# Mutating a minibinder against FAD:protein FMN transferase

The target is FAD:protein FMN transferase from Gammaproteobacteria: MQGNNLIKDIPDLYVDLSSIAKGFGVDVVADYFEQLGVADYLVEVGGEIRLKGKNVEGVPWRIAIEKPTEDGSRAIQEVIEPGNMAVATSGDYRNYFEQDGVRYSHLINPKTGKPIANHVVSVTVLNPSCMTADALATAFSVMGEEKAIALANKEKLAVLLIVKTEQGFKEYPSDVFVPYMKQK

The starting binder: EKYTKKEHIEKVLKNLKDVLEDNDGIYDLVAENAVYVYIDEDFNIYLYIKKDDKLYSIEGSPDDFFLE

Backbone model:
């Protein structure tokens, strides 16, 4: 994926163009830091992140992946150390509603014009490009966990979906994502 | 507003570049240490750097809307 060509070739991205501006901004600043030779940085725009090297404590940067709670508060689902990587999250963990036991997001299905009706509450994607991670996170949230994980494993993409079930929130990591979840 | 989100980001980056180009001390601080950068919903940019147990903070704002 190279910049603006992604936007033209993927219909679902037209629905999500405003959501990838954050990832673009992250990459612009991070790419500037790369040109300067900055070894250790974390750049964040609206929760979209690109990072490299070590934090001020001299250890790798750590990122908390959050999940919604039923009362609107935030809880930590996972803490990861992404390395030299961007981290993008897509989801409506604070802006969802249920109707007839089906959870509806504020994302719109471009083929039907209706809200996306699935149980995915968040998608976290790791990618060297934050803009790419941002776009993929949104695309995977539309696909649902089964198709998203199948595609992510086929393409060797690091993704974590969190899905609301009757038993609570369940994690669906791709094969590439699993090692990040076991960091101590 | 009169600027797209992309245009706001580009203006914030230009402001950051100008600060670093005009201030060798700030440039060295950013280049030699861990830097955390945060850009808020209004496209203000904040850089936080910790060196020798001292916290340095550099703040910028987007260009104003010159049509006013």
């Amino acid at each position: 994926m190279q910049g603006n060509n992604l936007i033209k070739d993927i219909p679902d991205l037209y629905v999500d163009l405003s959501s990838i501006a954050k990832g673009f901004g992250v990459d612009v600043v991070a790419d500037y830091f790369e040109q300067l030779g900055v070894a250790d940085y974390l750049v964040e725009v609206g929760g979209e992140i690109r990072l490299k090297g070590k934090n001020v404590e001299g250890v790798p940067w750590r990122i908390a992946i959050e999940k919604p709670t039923e009362d609107g508060s935030r809880a930590i689902q996972e803490v990861i150390e992404p390395g030299n990587m961007a981290v993008a999250t897509s989801g409506d963990y604070r802006n969802y509603f249920e109707q007839d036991g089906v959870r509806y997001s504020h994302l719109i299905n471009p083929k039907t014009g209706k809200p996306i009706a699935n149980h995915v509450v968040s998608v976290t994607v790791l990618n060297p490009s934050c803009m790419t991670a941002d776009a993929l996170a949104t695309a995977f949230s539309v696909m649902g966990e089964e198709k998203a994980i199948a595609l992510a494993n086929k393409e060797k993409l690091a993704v974590l979906l969190i899905v609301k079930t009757e038993q609570g929130f369940k994690e669906y990591p791709s094969d590439v994502f699993v090692p990040y979840m076991k960091q101590k | 507003e009169k600027y797209t989100k992309k245009e706001h980001i580009e203006k914030v980056l230009k402001n950051l570049k100008d600060v670093l180009e005009d201030n060798d001390g700030i440039y060295d601080l950013v280049a030699e240490n861990a830097v955390y950068v945060y850009i808020d919903e209004d496209f203000n940019i904040y850089l936080y750097i910790k060196k020798d147990d001292k916290l340095y903070s550099i703040e910028g704002s987007p260009d104003d809307f010159f049509l006013e």

Every structure and binding outcome here is a computed prediction, not a measurement.

## Round 1: Leu13→Gly + Leu16→Gly + Tyr27→Asn + Val37→Thr

The binder's Leu13 touches target Val28, Val29 and Tyr32, Leu16 touches Tyr32, and Tyr27 touches Leu36. Binder Val37 rests on target Phe33 and Val43, hydrogen-bonding backbone to backbone with Leu42 and Glu44.

The variant is dropped, with far worse predicted binding. No reliable pose emerges, probably because so much hydrophobic surface disappears at once.

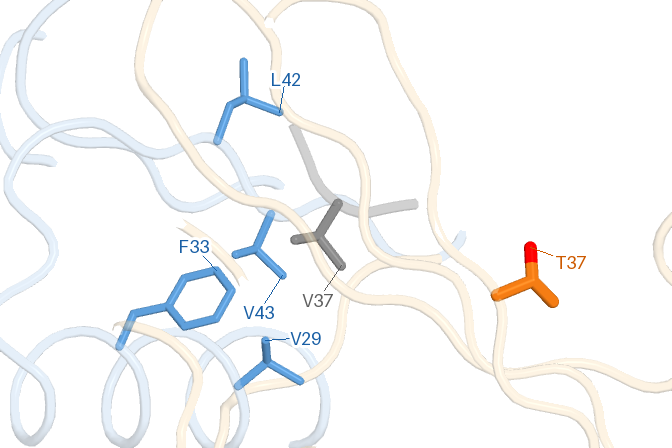
Val37→Thr, overlaid on the earlier pose near target Phe33 and Val43, with the old side chain gray, the new orange and target residues blue. Each close-up shows one of several predicted models, with close polar atoms joined by dashes; only those that persist from model to model count as bonds in the text.

## Round 2: Lys5→Pro + Tyr27→Leu + Ala31→Lys + Lys50→Ile

Binder Lys5 touches target Ala21, Tyr27 touches Leu36, and Ala31 grazes Val38. Binder Lys50 meets target Val56 and forms a salt bridge with Glu57.

The predicted verdict is improved binding, making this the running best. Pro5, Leu27 and Ile50 keep the nonpolar contacts, and Lys31 brushes target Leu36 and Val38. The salt bridge appears dispensable, but no single mutation can claim the gain.

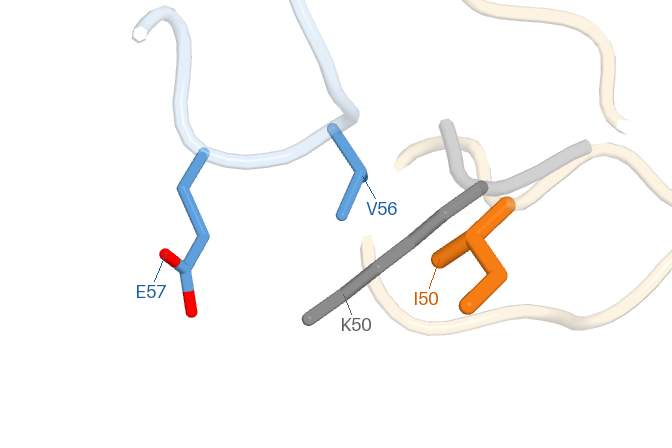
Lys50→Ile beside target Val56 and Glu57.

## Round 3: Ala34→Leu + Val37→Gln

Binder Ala34 sits against target Asn55 and Trp61, while Val37 lies on Phe33 and Val43.

With these mutations, predicted binding is much worse, and the running best stands. The binder finds no dependable pose. Leucine may crowd the loop, or polar glutamine may suit valine's greasy site poorly.

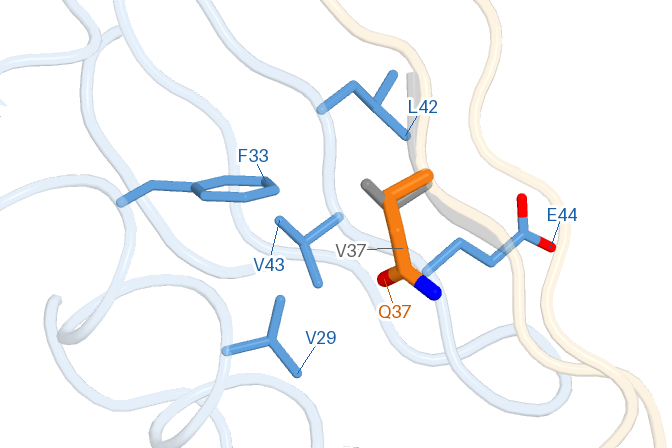
Val37→Gln among target Phe33, Leu42, Val43 and Glu44.

## Round 4: His8→Phe + Ile9→Gly

Binder His8 has no persistent target contact, and Ile9 touches target Gly25.

The pair is predicted to favor binding and joins the running best. Phe8 covers target Ala21, Gly25 and Val45, while Gly9 skims Phe24, Gly25 and Val28. Binder Pro5 gains target Leu17 and Phe24, though Lys6 and Leu20 lose contacts. Plausibly, the ring fills space over small target residues while glycine lets the helices settle together.

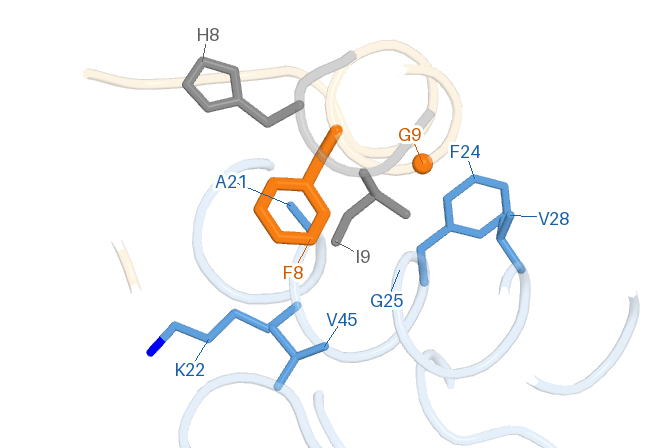
His8→Phe + Ile9→Gly near target Ala21, Phe24, Gly25 and Val45, with the old binder overlaid on the new pose.

## Round 5: Leu16→Arg + Lys31→Arg

Binder Leu16 contacts target Val29 and Phe33, and Lys31 grazes Leu36 and Val38.

Against the running best, this is a far weaker predicted binder and is discarded. Arg31 hydrogen-bonds to the backbone of target Leu36, but Arg16 loses steady contact, the pose shifts, and Pro5 leaves its patch. A charge facing hydrophobic residues is the likely cause.

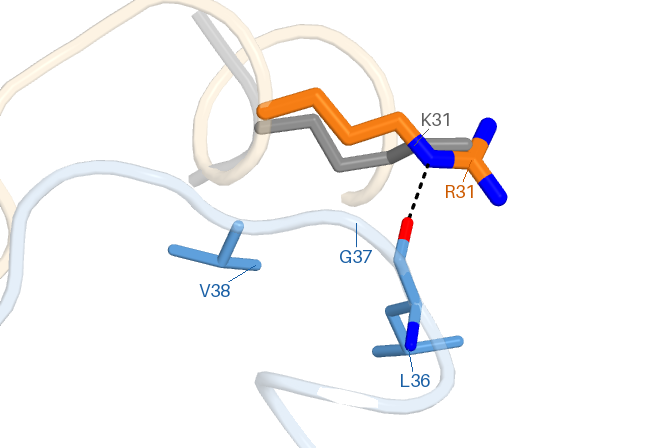
Lys31→Arg beside target Leu36, Gly37 and Val38.

## Round 6: Phe8→Trp + Leu13→Tyr

Binder Phe8 covers target Ala21, Gly25 and Val45, and Leu13 touches Val28 and Tyr32.

Predicted affinity decreases, so neither mutation stays. Trp8 trades target Gly25 for Lys22, and Tyr13 keeps leucine's partners. Either larger side chain may fit less snugly.

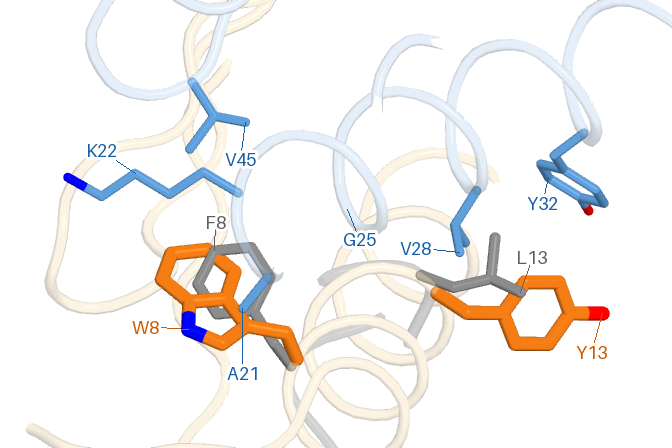
Phe8→Trp + Leu13→Tyr near target Ala21, Lys22, Gly25, Val28 and Tyr32.

## Round 7: Lys2→His + Phe43→Pro + Pro62→Gly

Binder Lys2 touches target Ser18 and forms a salt bridge with Asp16. Binder Phe43 and Pro62 have no steady target contacts.

This variant is a keeper, predicted to bind better, and becomes the running best. His2 only brushes target Ser18, Pro43 and Gly62 stay off the interface, and binder Lys31 settles against target Leu36. These contacts do not readily explain the gain.

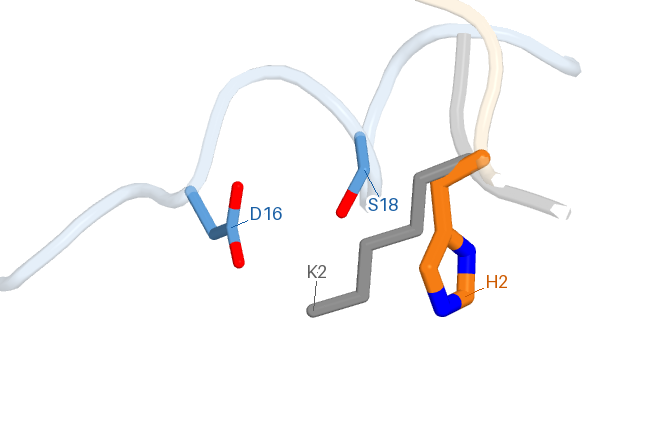
Lys2→His beside target Asp16 and Ser18.

## Round 8: Leu13→Met + Lys17→Glu + Tyr36→Ser + Glu41→Gln

Binder Leu13 touches target Val28 and Tyr32, and Lys17 also meets Tyr32. Binder Tyr36 rests on target Leu42 and hydrogen-bonds to Glu44, while Glu41 makes no lasting contact.

Predicted binding holds about steady, and the running best is unchanged. Met13 adds target Val29, Ser36 only skims Leu42 and Trp61, and Glu17 and Gln41 make no steady contact. The lost contacts may be minor, or methionine may offset them.

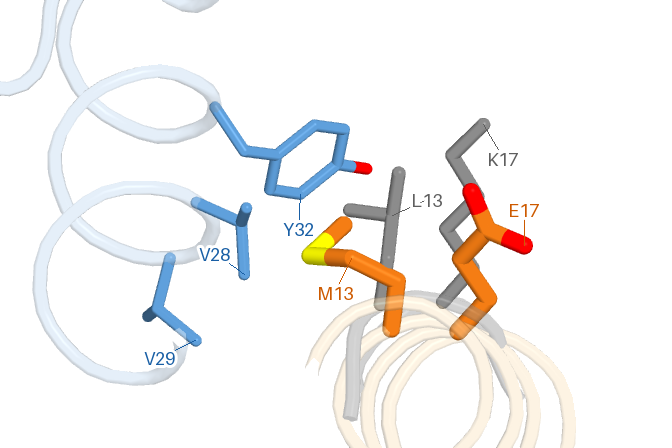
Leu13→Met + Lys17→Glu near target Val28, Val29 and Tyr32.

## Round 9: Pro5→Ile + Leu16→Ile + Val30→Ile + Gly60→Leu

Binder Pro5 touches target Leu17, Ile20, Ala21 and Phe24. Binder Leu16 meets target Val29 and Phe33, Val30 meets Phe33 and Val38, and Gly60 is off the interface.

With these in place, the binder is expected to bind worse, so they are rejected. Ile5 and Ile30 keep their partners, Ile16 swaps target Phe33 for Tyr32, and Lys31 loses Leu36. Leu60 has no steady target contact. Such small changes leave the cause unclear.

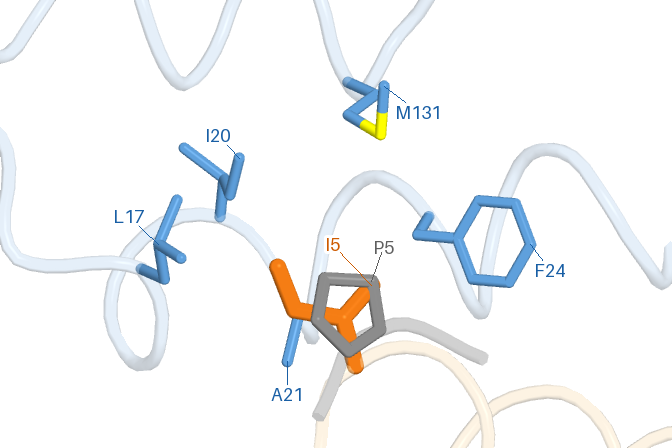
Pro5→Ile against target Leu17, Ile20, Ala21 and Phe24.

## Round 10: Val30→Ile + Asp63→Val

Binder Val30 touches target Phe33 and Val38, while Asp63 has no regular partner on the target.

The pair has a roughly neutral predicted influence and is not adopted. Ile30 keeps both contacts and Val63 gains none. Isoleucine seems tolerated here, pointing to other mutations for round 9's decline.

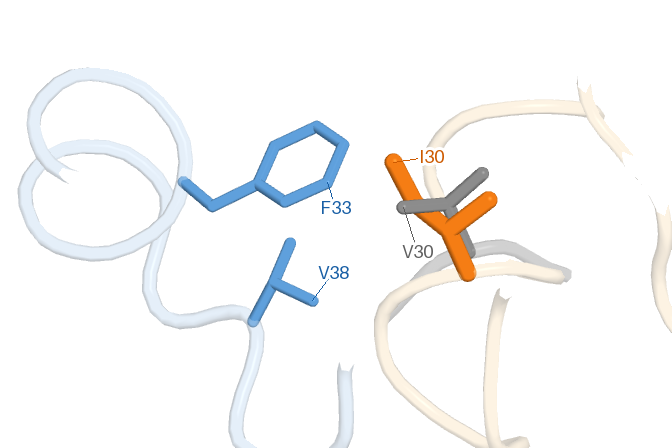
Val30→Ile against target Phe33 and Val38.

## Round 11: Val12→Ala + Tyr38→Lys

Binder Val12 grazes target Gly25 and Val29, and Tyr38 lies against Glu44.

The variant is a roughly equivalent predicted binder, so the running best stays. Ala12 brushes target Val29, and binder Leu27 gains Leu36. Lys38 only grazes target Glu44, forming no salt bridge. Neither original side chain seems essential.

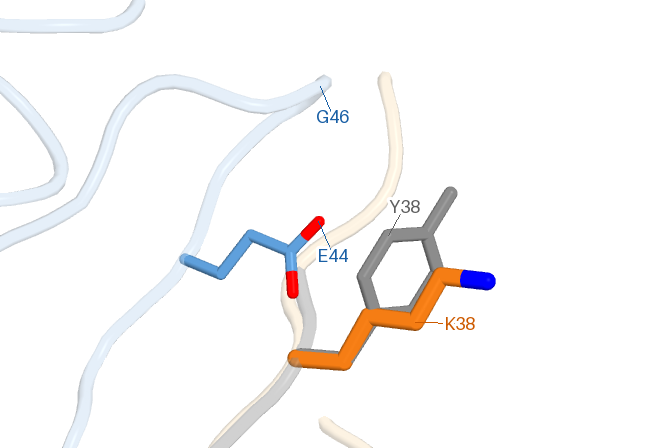
Tyr38→Lys near target Glu44 and Gly46.

## Round 12: Leu16→Val + Tyr38→Lys + Phe65→Ile

Binder Leu16 contacts target Val29 and Phe33, Tyr38 contacts Glu44, and Phe65 lies off the interface.

Computed affinity about matches the running best, which is retained. Val16 touches target Val29 and Tyr32, Lys38 again grazes Glu44, and Ile65 stays away. Ile16 made the same partner swap in round 9, so that swap alone probably costs little.

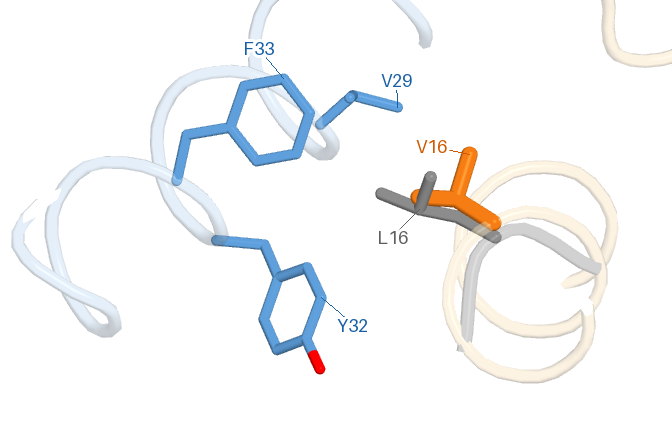
Leu16→Val near target Val29, Tyr32 and Phe33.

## Round 13: Pro5→Gly + Phe8→Leu + Leu20→Asn + Tyr38→Val

Binder Pro5 and Phe8 together cover target Leu17, Ile20, Ala21, Phe24, Gly25 and Val45. Binder Leu20 touches target Tyr32, and Tyr38 touches Glu44.

This variant is dropped, being predicted to bind far worse. No trustworthy pose results. Shrinking both Pro5 and Phe8 plausibly weakens the first helix's hold, though the other mutations may contribute.

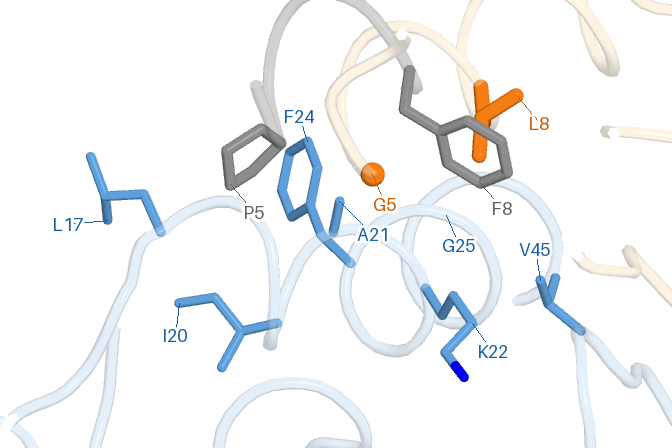
Pro5→Gly + Phe8→Leu, overlaid on the earlier pose near target Leu17, Ala21, Phe24 and Val45.

## Round 14: Tyr3→Phe + Gly9→Ala + Leu20→Val + Glu41→Asp

Binder Tyr3 grazes target Ser18 and Ala21, Gly9 skims Phe24 and Val28, and Leu20 touches Tyr32. Binder Glu41 has no steady partner.

Predicted binding worsens, and the running best stands. Ala9 presses on target Phe24 and Val28, Phe3 loses contact, Val20 only brushes Tyr32, and Asp41 grazes Lys22. Binder Glu21 gains a hydrogen bond to target Tyr32, while Lys31 and Val35 each lose a contact. Alanine's methyl may push the helices apart, but its effect is not isolated.

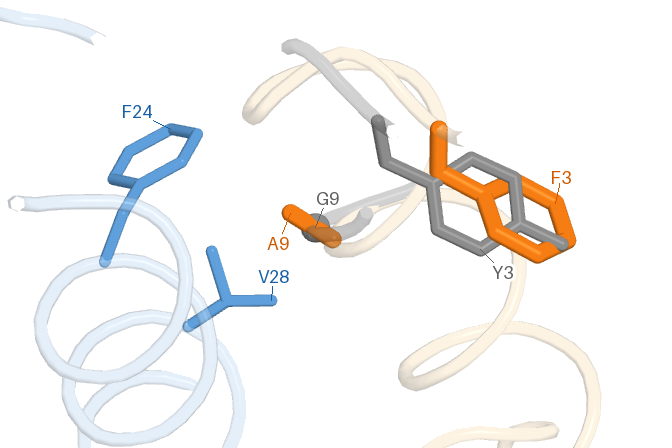
Gly9→Ala, from the variant also carrying Tyr3→Phe, beside target Phe24 and Val28.

## Round 15: Tyr3→Lys + Phe8→Gly + Leu13→Tyr + Leu20→Val

Binder Tyr3 grazes target Ser18 and Ala21, and Phe8 covers Ala21, Gly25 and Val45. Binder Leu13 touches target Val28 and Tyr32, with Leu20 also on Tyr32.

With these mutations, expected binding is far worse, and they are discarded. Lys3, Gly8 and Tyr13 make no steady contact, Val20 skims target Tyr32 and Leu36, and Pro5 leaves its patch. Tyr13 stayed in contact in round 6, so losing the ring at position 8 is a likely culprit.

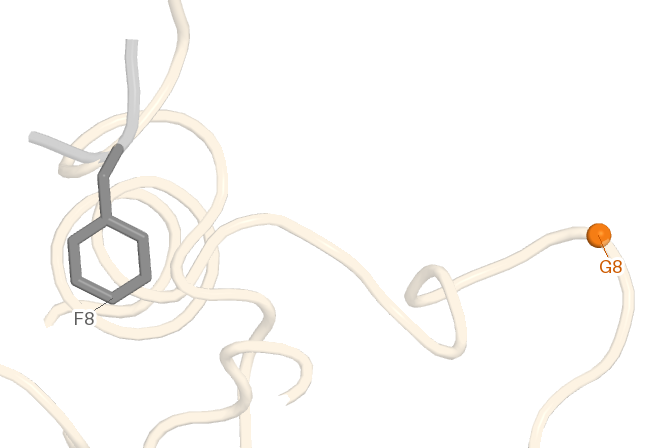
Phe8→Gly, with the old binder overlaid on the new pose and no target residue close enough to draw.

## The final design and what the target wants

The best design overall carries the mutations of rounds 2, 4 and 7 and is predicted to bind far better than the start: EHYTPKEFGEKVLKNLKDVLEDNDGILDLVKENAVYVYIDEDPNIYLYIIKDDKLYSIEGSGDDFFLE

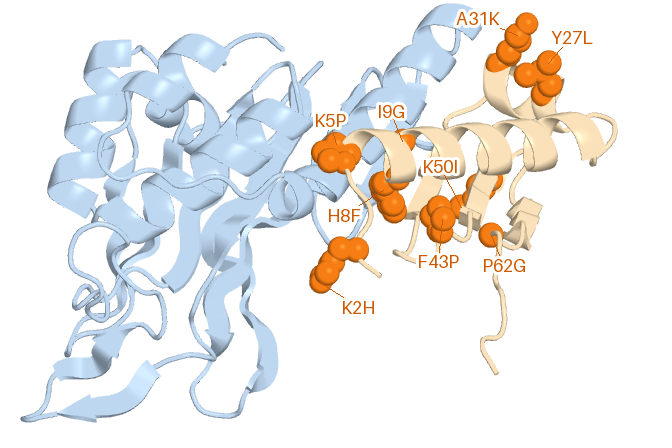
The final complex, with the target pale blue, the binder pale orange and side chains changed from the start as orange spheres.

The predictions favor a hydrophobic helix face against the target's helix. Binder Pro5 covers target Leu17, Ile20, Ala21 and Phe24, while Phe8, paired with a tiny Gly9, fits over Ala21, Gly25 and Val45. Binder positions 13, 16, 20 and 30 suit aliphatic side chains, facing target Val28, Val29, Tyr32, Phe33 and Val38. Methionine at 13, valine at 16 and isoleucine at 30 appear tolerated.

They also favor keeping binder residues 35 to 39 as a strand, backbone-paired with target Asp40, Leu42 and Glu44, with nonpolar Val35 and Val37 against Phe33. Nearby, small Ala34 meets target Asn55 and Trp61, and Ile50 meets Val56. The side chains at binder positions 36 and 38 and the starting salt bridges seem less important.

The changes to avoid, each seen only alongside others, are a charge at binder position 16, a polar residue at 37, shrinking Pro5 or Phe8, and extra bulk at 8, 9 or 34, or an aromatic ring at 13.